# Substitutions in a nanobody against an XRE family regulator

The binder covers a patch where a loop, rich in glycine and proline, runs beside helices bearing both aliphatic and basic side chains. This surface belongs to an XRE family transcriptional regulator from Actinomycetes, and the sequence shown may be just one domain of it.

Target: MHREESWLATTVKRLLADKYGGRIPGVRRISADIAEANGGDTISHGHVHNILTGEAENLTDRTRVLLARFFGKQPAFFHPPEHGTPNADSVHALAARLATFDQAQLDAIRTALDIASGQRRPDED

Starting nanobody: QVQLQESGGGLVQPGGSLRLSCAASGTDVEGYTFGWYRQAPGKERELVASIDDEGDTEYAESVEGRFTISRDNVKNTLYLQMNSLKPEDTAMYYCRDDIFSSWGQGTQVTVSS

Folding the sequences together gives this model.
């Protein structure tokens, strides 16, 4: 069975490059910086490593919240933990499924969402 | 973008020594697991030595006691010190980290009398 790099590993590497500029620090510094962004709570440097290798493909709700705060994203970006917002589970489940799509699929979904939300009118059907 | 460049190979007599270098850019050599690999003609690449982010090292049985992996954080460079070289060590040598790297061009080590 072939394994391609997961969406999560690819995404976190991109976010790290954006956050730190052209030089990505080691996993111990990343873990410490996550702690700083989250009031001392963090994920271990070994867990950061496993996310980057793709060995950790399914994050806990806690880990998603920690990463979201660290990267300045909403929890939904990483398939966020349940937190009782209206319809949050439906949005989070959809976000998690979108993590498996390539860019062309995501672009098609964005267009469909624009039409469904009334931001772009389709022709009459 | 993380890039790795190998150097330091050459022709050496049996029993001789070489030190290979792997200059890194785009990340810190101390922050991830790095390894040296080698590939002799007609054989698969094999791991020779690795060093993790905690500084723990592992060696292939065929080189243990003769090769030493290390790194210099100031120069951001990974090293492989190769002592007591044997003709069986003749190969193209590559460095690689476990996260960002692709294989480079490598550096040739040739051990012959």
């Amino acid at each position: 069975m072939h394994r391609e790099e997961s969406w999560l590993a690819t995404t976190v590497k991109r976010l790290l490059a954006d956050k730190y500029g052209g030089r990505i620090p080691g996993v111990r510094r990343i873990s410490a910086d996550i702690a700083e962004a989250n009031g001392g709570d963090t994920i271990s440097h070994g867990h950061v490593h496993n996310i980057l290798t793709g060995e950790a493909e399914n994050l806990t709700d806690r880990t998603r919240v920690l990463l979201a705060r660290f990267f300045g994203k909403q929890p939904a970006f990483f398939h966020p933990p349940e937190h009782g917002t209206p319809n949050a589970d439906s949005v989070h489940a959809l976000a998690a499924r979108l993590a498996t799509f390539d860019q062309a699929q995501l672009d098609a979904i964005r267009t469909a969402l624009d039409i469904a939300s009334g931001q772009r009118r389709p022709d009459e059907d | 973008q993380v890039q790795l460049q190998e150097s330091g190979g050459g022709l050496v007599q049996p029993g001789g020594s070489l030190r290979l270098s792997c200059a890194a850019s785009g990340t810190d050599v101390e922050g991830y697991t790095f390894g040296w690999y080698r590939q002799a003609p007609g054989k698969e690449r094999e791991l020779v030595a690795s060093i993790d982010d905690e500084g723990d090292t592992e060696y292939a049985e065929s080189v243990e006691g003769r090769f030493t992996i290390s790194r210099d954080n100031v120069k951001n460079t990974l090293y492989l010190q190769m002592n007591s070289l044997k003709p069986e060590d003749t190969a193209m040598y590559y460095c690689r980290d476990d996260i960002f790297s692709s294989w480079g061009q490598g550096t040739q080590v040739t051990v012959s009398s």

Numbering is sequential along each chain, with no antibody scheme. The target's loop spans Gly22 to Gly26, and the nearby helices supply Lys13, Leu16, Val27, Arg28, His45, His49, Leu52 and Thr53.

All structures and binding changes here are a computer model's predictions, and none is measured. Each mutant is made from the parent, the best design so far, and compared with it.

## G26L and Y32E

In CDR1, the binder's Gly26 forms a backbone hydrogen bond with the target's Ile24. Its Tyr32 lies against target Pro25, Gly26 and Val27 and hydrogen-bonds to the Pro25 backbone.

The mutant ranks lower, and the model cannot place it with confidence. Glutamate may be a poor match for the uncharged surface under the ring, though Leu26 could share the blame.

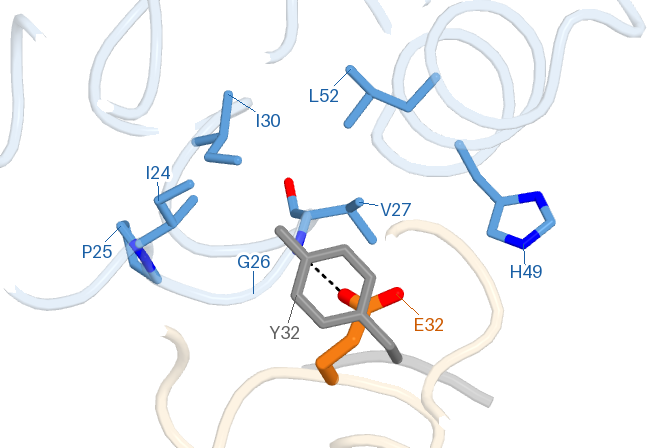
Y32E beside the target's Pro25, Gly26 and Val27, with the old side chain gray, the new one orange and target residues blue. These views use one predicted model apiece and draw its polar contacts as dashes; the discussion ignores those that don't recur across predictions.

## G31Y and Y32P

The binder's Gly31 pairs backbone to backbone with target Val27, next to where Tyr32 rests on the loop.

The modelled interface deteriorates sharply, leaving no reliable pose. A ring at 31 may crowd the close backbone approach, while proline removes the aromatic packing and restricts CDR1's shape.

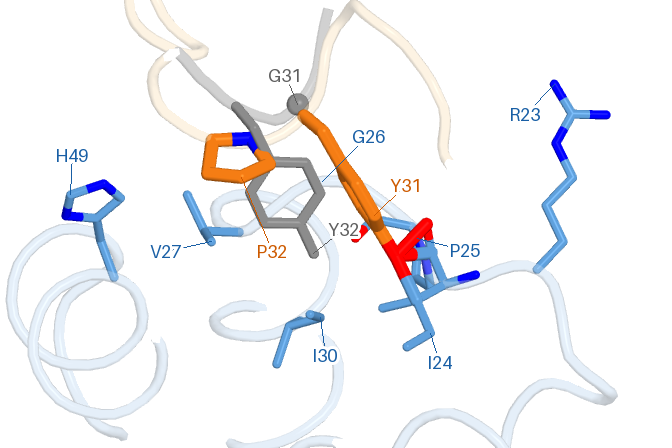
G31Y and Y32P near target residues Ile24 to Val27.

## G31T and Y32W

The same binder pair changes: Gly31, bonded to target Val27, and Tyr32, which covers Pro25 to Val27.

This mutant ranks far lower and has no dependable placement. Keeping an aromatic at 32 is not enough here. Tryptophan may be too large, or branched threonine may not fit where glycine does.

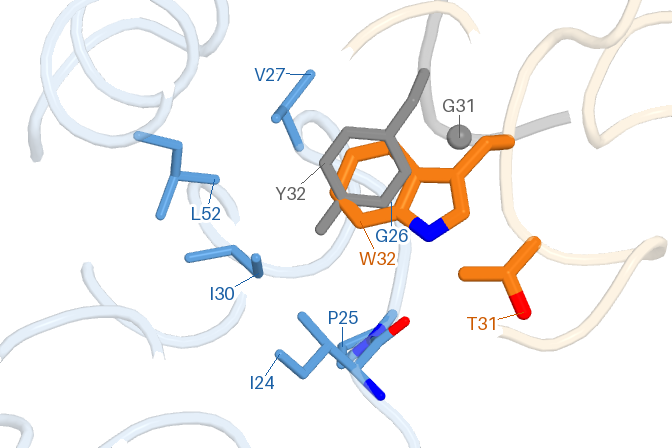
G31T and Y32W with the target's Pro25, Gly26 and Val27.

## G31P and I99F

Gly31's backbone meets target Val27. In CDR3, Ile99 packs against the target's Lys13, Leu52 and Thr53, and its backbone hydrogen-bonds to Lys13.

A much weaker binder is expected, and its pose is uncertain. Proline lacks an amide hydrogen and glycine's flexibility, and a rigid phenyl ring may not fit the space between the helices.

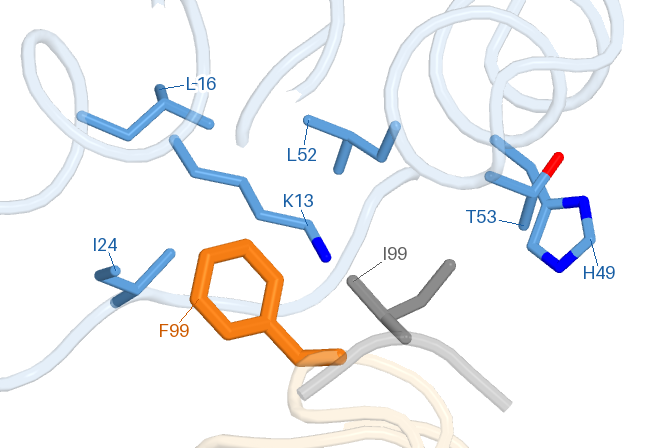
I99F among target Lys13, Leu52 and Thr53.

## I99A and F100L

Both substitutions shrink CDR3 side chains. Ile99 touches the target's Lys13, Leu52 and Thr53, and Phe100 leans on its Lys13 and Ile24.

The mutant badly underperforms in silico, with no convincing complex. The likely cost is buried nonpolar surface, lost at neighboring positions together.

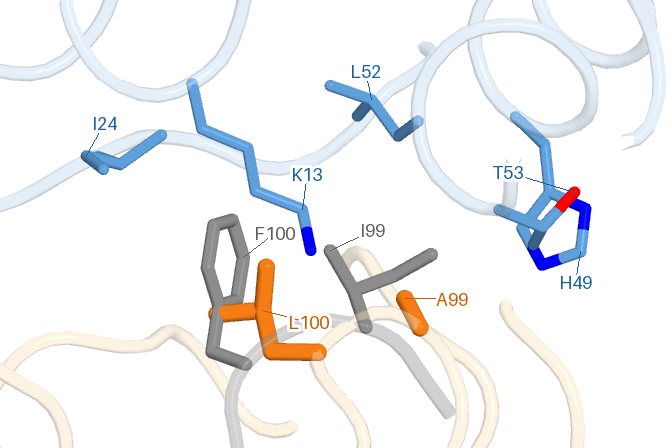
I99A and F100L, laid onto the parent's pose, near target Lys13, Ile24 and Leu52.

## T27Y and G31M

The binder's Thr27 hydrogen-bonds to the backbone of target Ile24, and Gly31 to that of Val27.

The modelled interaction gets weaker, and the binder's position is unresolved. Tyrosine holds its hydroxyl much farther out than threonine, and methionine adds bulk, so either could disturb CDR1's fit along the loop.

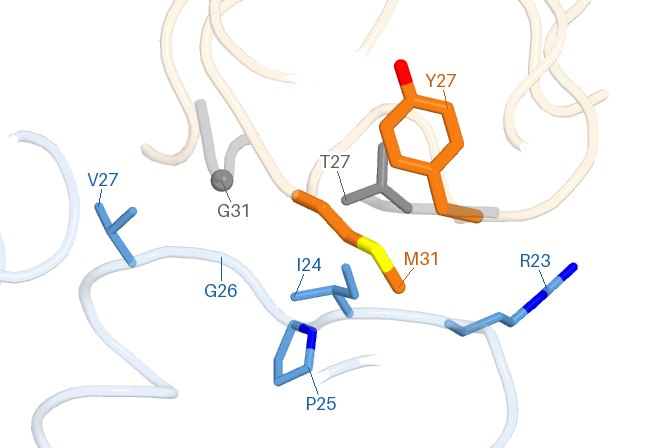
T27Y and G31M along target residues Arg23 to Val27.

## G31P and T33G

Gly31 supplies the backbone bond to target Val27, whereas the binder's Thr33 only grazes His49.

The ranking falls steeply, and no trustworthy pose emerges. With so little contact at 33, proline is the likelier cause, although a new glycine could also loosen CDR1.

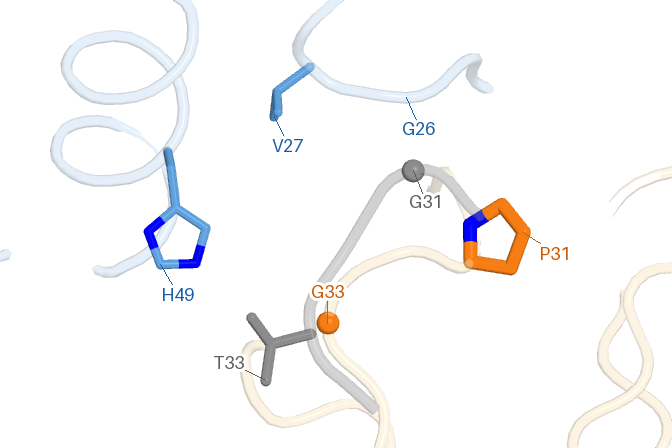
G31P and T33G, superimposed on the parent's pose, near target Val27 and His49.

## G31H and I99D

Histidine replaces the glycine that pairs with target Val27, and aspartate replaces the isoleucine packed against Lys13, Leu52 and Thr53.

Predicted binding is far weaker, without a settled pose. Aspartate might seem a partner for Lys13, but burying a charge beside Leu52 is probably costly. The bulk at 31 is another suspect.

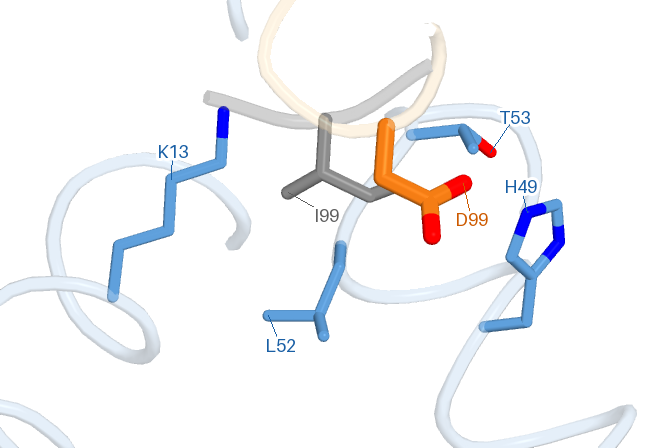
I99D, placed in the parent's pose, with target Lys13, Leu52 and Thr53.

## D98G and I99L

The binder's Asp98 both touches and hydrogen-bonds to target His49. Next door, Ile99 sits against Lys13, Leu52 and Thr53.

The mutant ranks far below the parent and cannot be positioned reliably. Leucine keeps the nonpolar volume but branches differently, which may matter when glycine also removes the neighboring polar anchor.

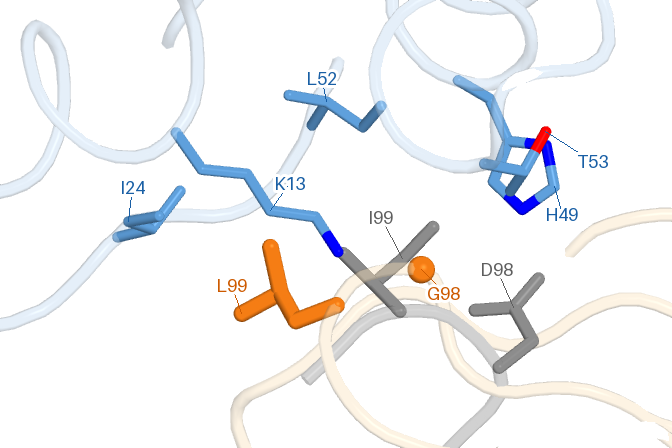
D98G and I99L facing the target's His49, Leu52, Thr53 and Lys13.

## G26H and F100W

The binder's Gly26 meets target Ile24 through the backbone, and Phe100 packs against Lys13 and Ile24.

The modelled interface improves, and this mutant becomes the parent. His26 keeps the backbone bond, while Trp100 retains phenylalanine's contacts and also reaches target Leu16. The larger ring probably fills more of this nonpolar site, though the substitutions are not tested separately.

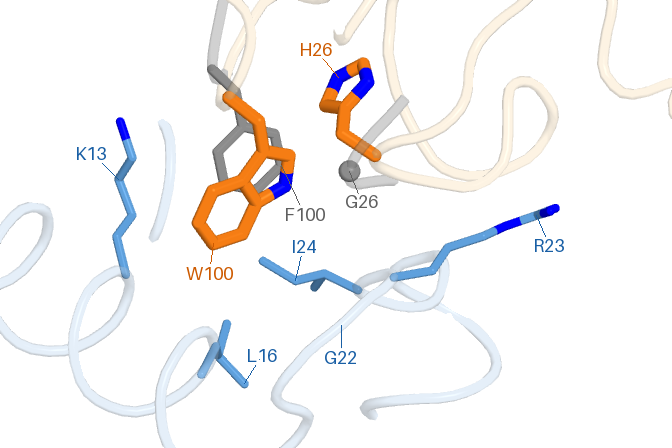
G26H and F100W near target Lys13, Leu16 and Ile24.

## H26F and D28S

His26 pairs with the backbone of target Ile24. The binder's Asp28 forms a salt bridge with Arg23 and a hydrogen bond to the backbone of target Gly26.

This mutant underperforms in silico. Phe26 keeps its bond and adds packing on Ile24, and Ser28 touches Pro25 and pairs with the Ile24 backbone. However, Asp28's interactions disappear, along with Thr27's bond to Ile24. The new contacts apparently do not repay those losses.

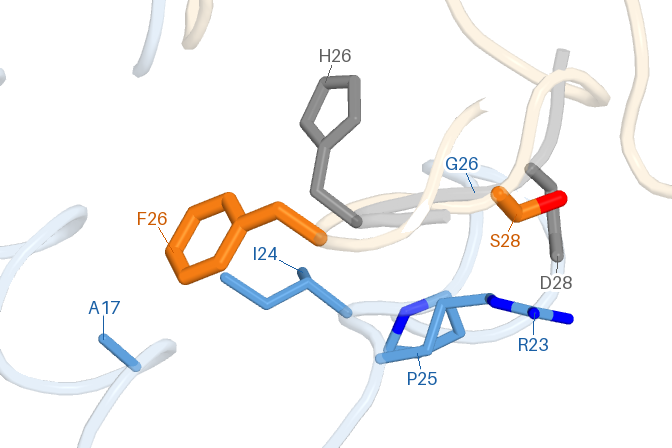
H26F and D28S beside target Arg23, Ile24 and Pro25.

## T27N and D98V

Each of these binder residues makes a hydrogen bond: Thr27 to the backbone of target Ile24, and Asp98 to His49.

The modelled interaction gets much weaker, and the pose becomes doubtful. Valine's side chain cannot hydrogen-bond to histidine, and asparagine, though polar, may not reproduce threonine's geometry.

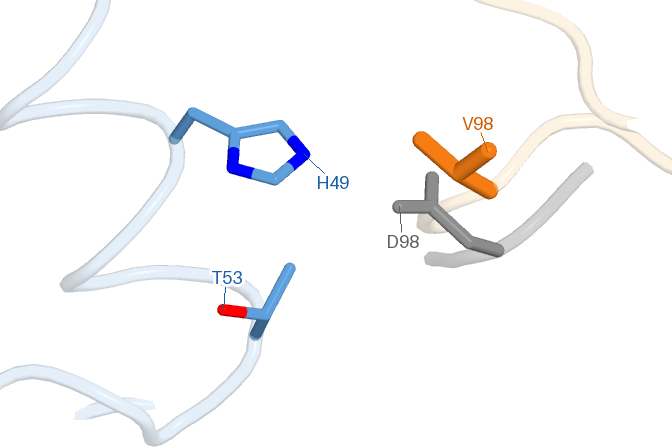
D98V next to the target's His49 and Thr53.

## R96H and D98G

In CDR3, Arg96 has no lasting contact with the target, while Asp98 hydrogen-bonds to its His49.

A weaker binder is expected. Neither new residue engages the target steadily, and Gly31 loses its bond to Val27, suggesting a shift felt beyond CDR3. Since Gly98 still allows a pose here, Leu99 may have contributed to the larger drop with D98G and I99L.

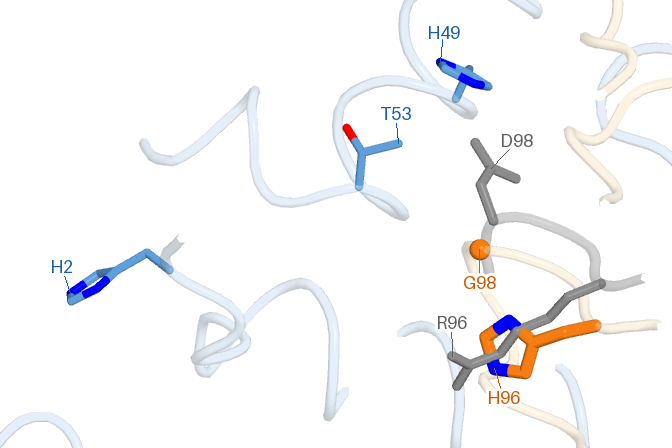
R96H and D98G with target His49 and Thr53.

## Y32V and R96K

Tyr32 covers target Pro25 to Val27 and hydrogen-bonds to the Pro25 backbone. Arg96 makes no consistent target contact.

The mutant ranks higher and takes over as parent. Val32 only brushes target Gly26, and Lys96 has no steady partner. Elsewhere, the binder's Asp53 gains packing on Val27, while Ile99 loses Thr53. These contacts do not explain the gain, but they show that the model can do without a ring at 32.

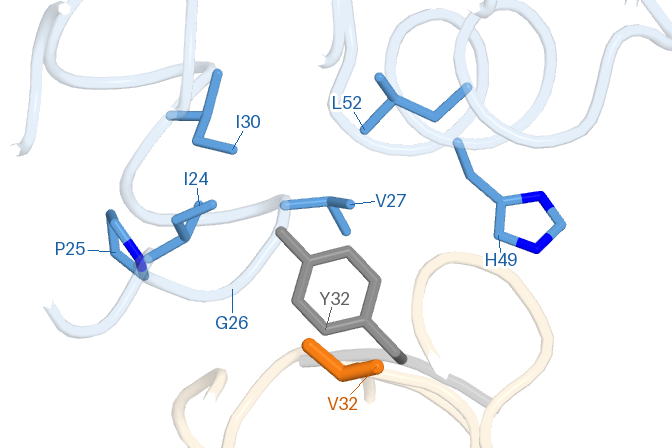
Y32V opposite target Pro25, Gly26 and Val27.

## I99A and W100F

In this parent, Ile99 packs on target Leu52 and bonds to Lys13 through its backbone. Trp100 contacts Lys13, Leu16 and Ile24.

The modelled interface deteriorates severely, and no clear pose remains. Phenylalanine at 100 supports a pose in the starting design, so suspicion falls mainly on alanine, probably too short to reach Leu52.

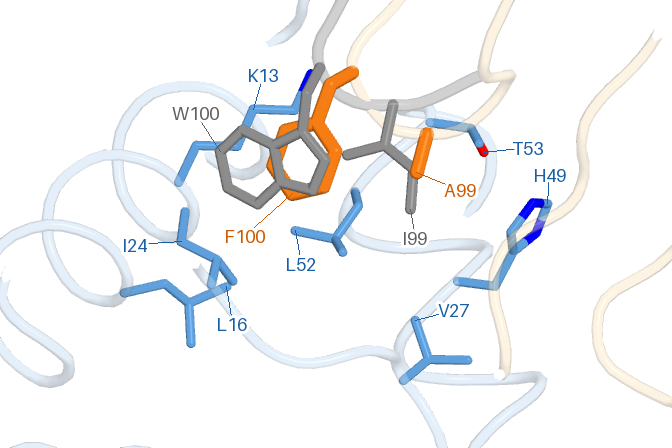
I99A and W100F among target Lys13, Leu16, Ile24 and Leu52.

## V32Y and D53L

Val32 makes only a glancing contact with target Gly26. In CDR2, Asp53 packs against Val27 and hydrogen-bonds to His45.

The mutant outperforms the parent in silico and replaces it. Tyr32 regains its packing and its bond to Pro25. Leu53 lies against Val27 and His49, with its backbone bonded to Arg28. Binder Thr27 and Asp28 gain bonds to target Arg23 and Gly26, and Ile99 packs on Lys13 again, though Asp28's backbone bond to Ile24 and Asn76's contact with Arg23 are lost. Better nonpolar coverage around Val27 is a plausible reason, and either substitution could provide it.

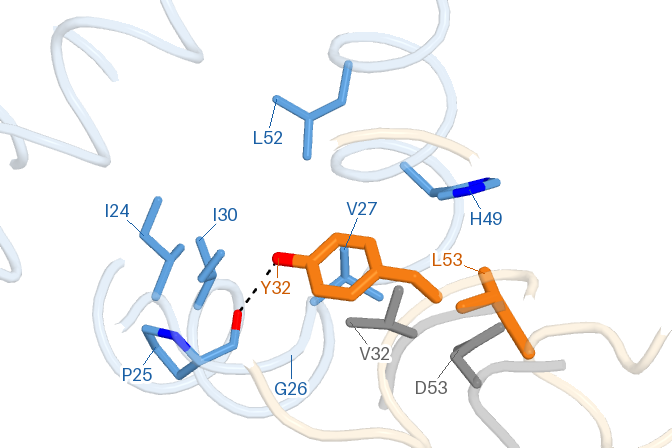
V32Y and D53L around target Pro25, Val27 and His49.

## L53D and W100F

Both positions revert to their starting residues. Leu53 touches target Val27 and His49 and bonds to Arg28, while Trp100 touches Lys13, Leu16 and Ile24.

The modelled interaction gets weaker. Asp53 keeps His49 and the backbone bond but loses Val27, and Phe100 falls short of Leu16. In CDR1, Thr27 and Gly31 lose their hydrogen bonds, despite new contacts from Asp28 to Ile24 and Tyr32 to Leu52. This supports leucine and tryptophan as a pair without dividing the credit.

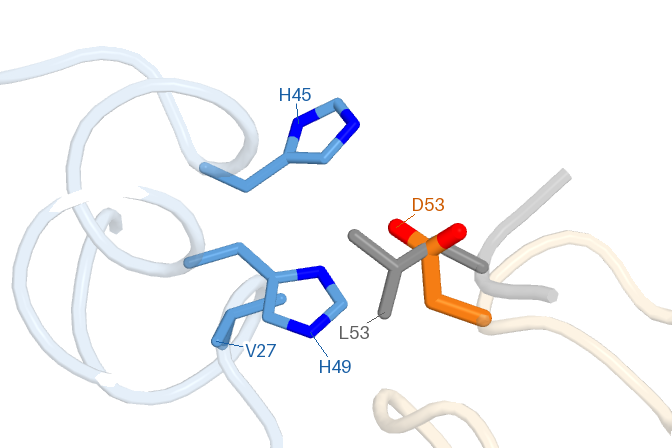
L53D near the target's Val27, His45 and His49.

## D28F and G31L

Asp28 forms a salt bridge with target Arg23, packs against Pro25 and Gly26, and bonds to the Gly26 backbone. Gly31 pairs with Val27.

The mutant ranks far lower, with no credible placement. Phenylalanine gives up the charge pairing, and leucine probably crowds the backbone contact.

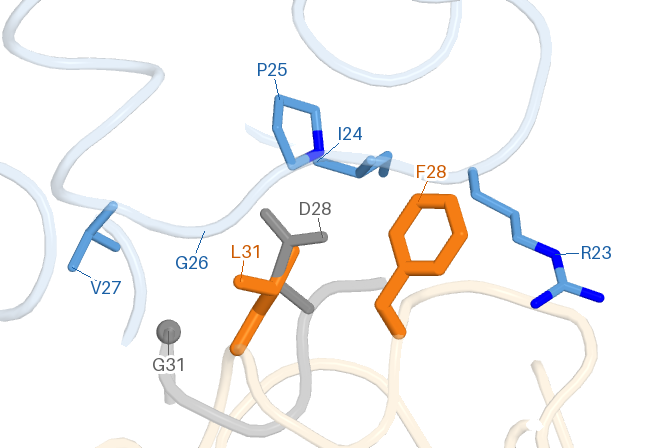
D28F and G31L along target residues Arg23 to Val27.

## The best design

The V32Y and D53L mutant is the best overall. It differs from the start by G26H, D53L, R96K and F100W, ranks far higher, and has a confidently predicted interface.

Its sequence: QVQLQESGGGLVQPGGSLRLSCAASHTDVEGYTFGWYRQAPGKERELVASIDLEGDTEYAESVEGRFTISRDNVKNTLYLQMNSLKPEDTAMYYCKDDIWSSWGQGTQVTVSS

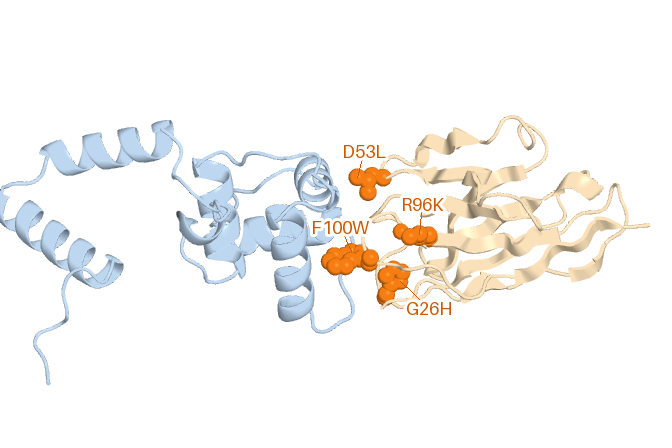
The whole final complex, with the target pale blue, the binder pale orange and side chains that differ from the start as orange spheres.

## What this target wants from a binder

Along the target's loop, the predictions favor a CDR1 that follows the backbone closely. Binder position 26 pairs with Ile24 through its main chain and can accommodate a ring. Thr27 offers a short hydroxyl to the same residue, and Asp28 complements Arg23. Glycine is favored at 31, since every mutant replacing it loses a confident pose, although each carries a second substitution. Tyrosine at 32 covers Pro25 to Val27, but valine is also tolerated.

On the helices, the predictions favor nonpolar side chains of particular shapes: isoleucine at 99 against Leu52, tryptophan at 100 reaching Leu16, and leucine at 53 over Val27 and His49. Acidic residues complete the interface, with the binder's Glu54 meeting target Arg28 and His45, and its Asp98 bonding to His49.

The changes to avoid, as far as paired substitutions can tell, are adding a side chain at 31, shrinking, reshaping or charging Ile99, and giving up the polar interactions at 27, 28 and 98.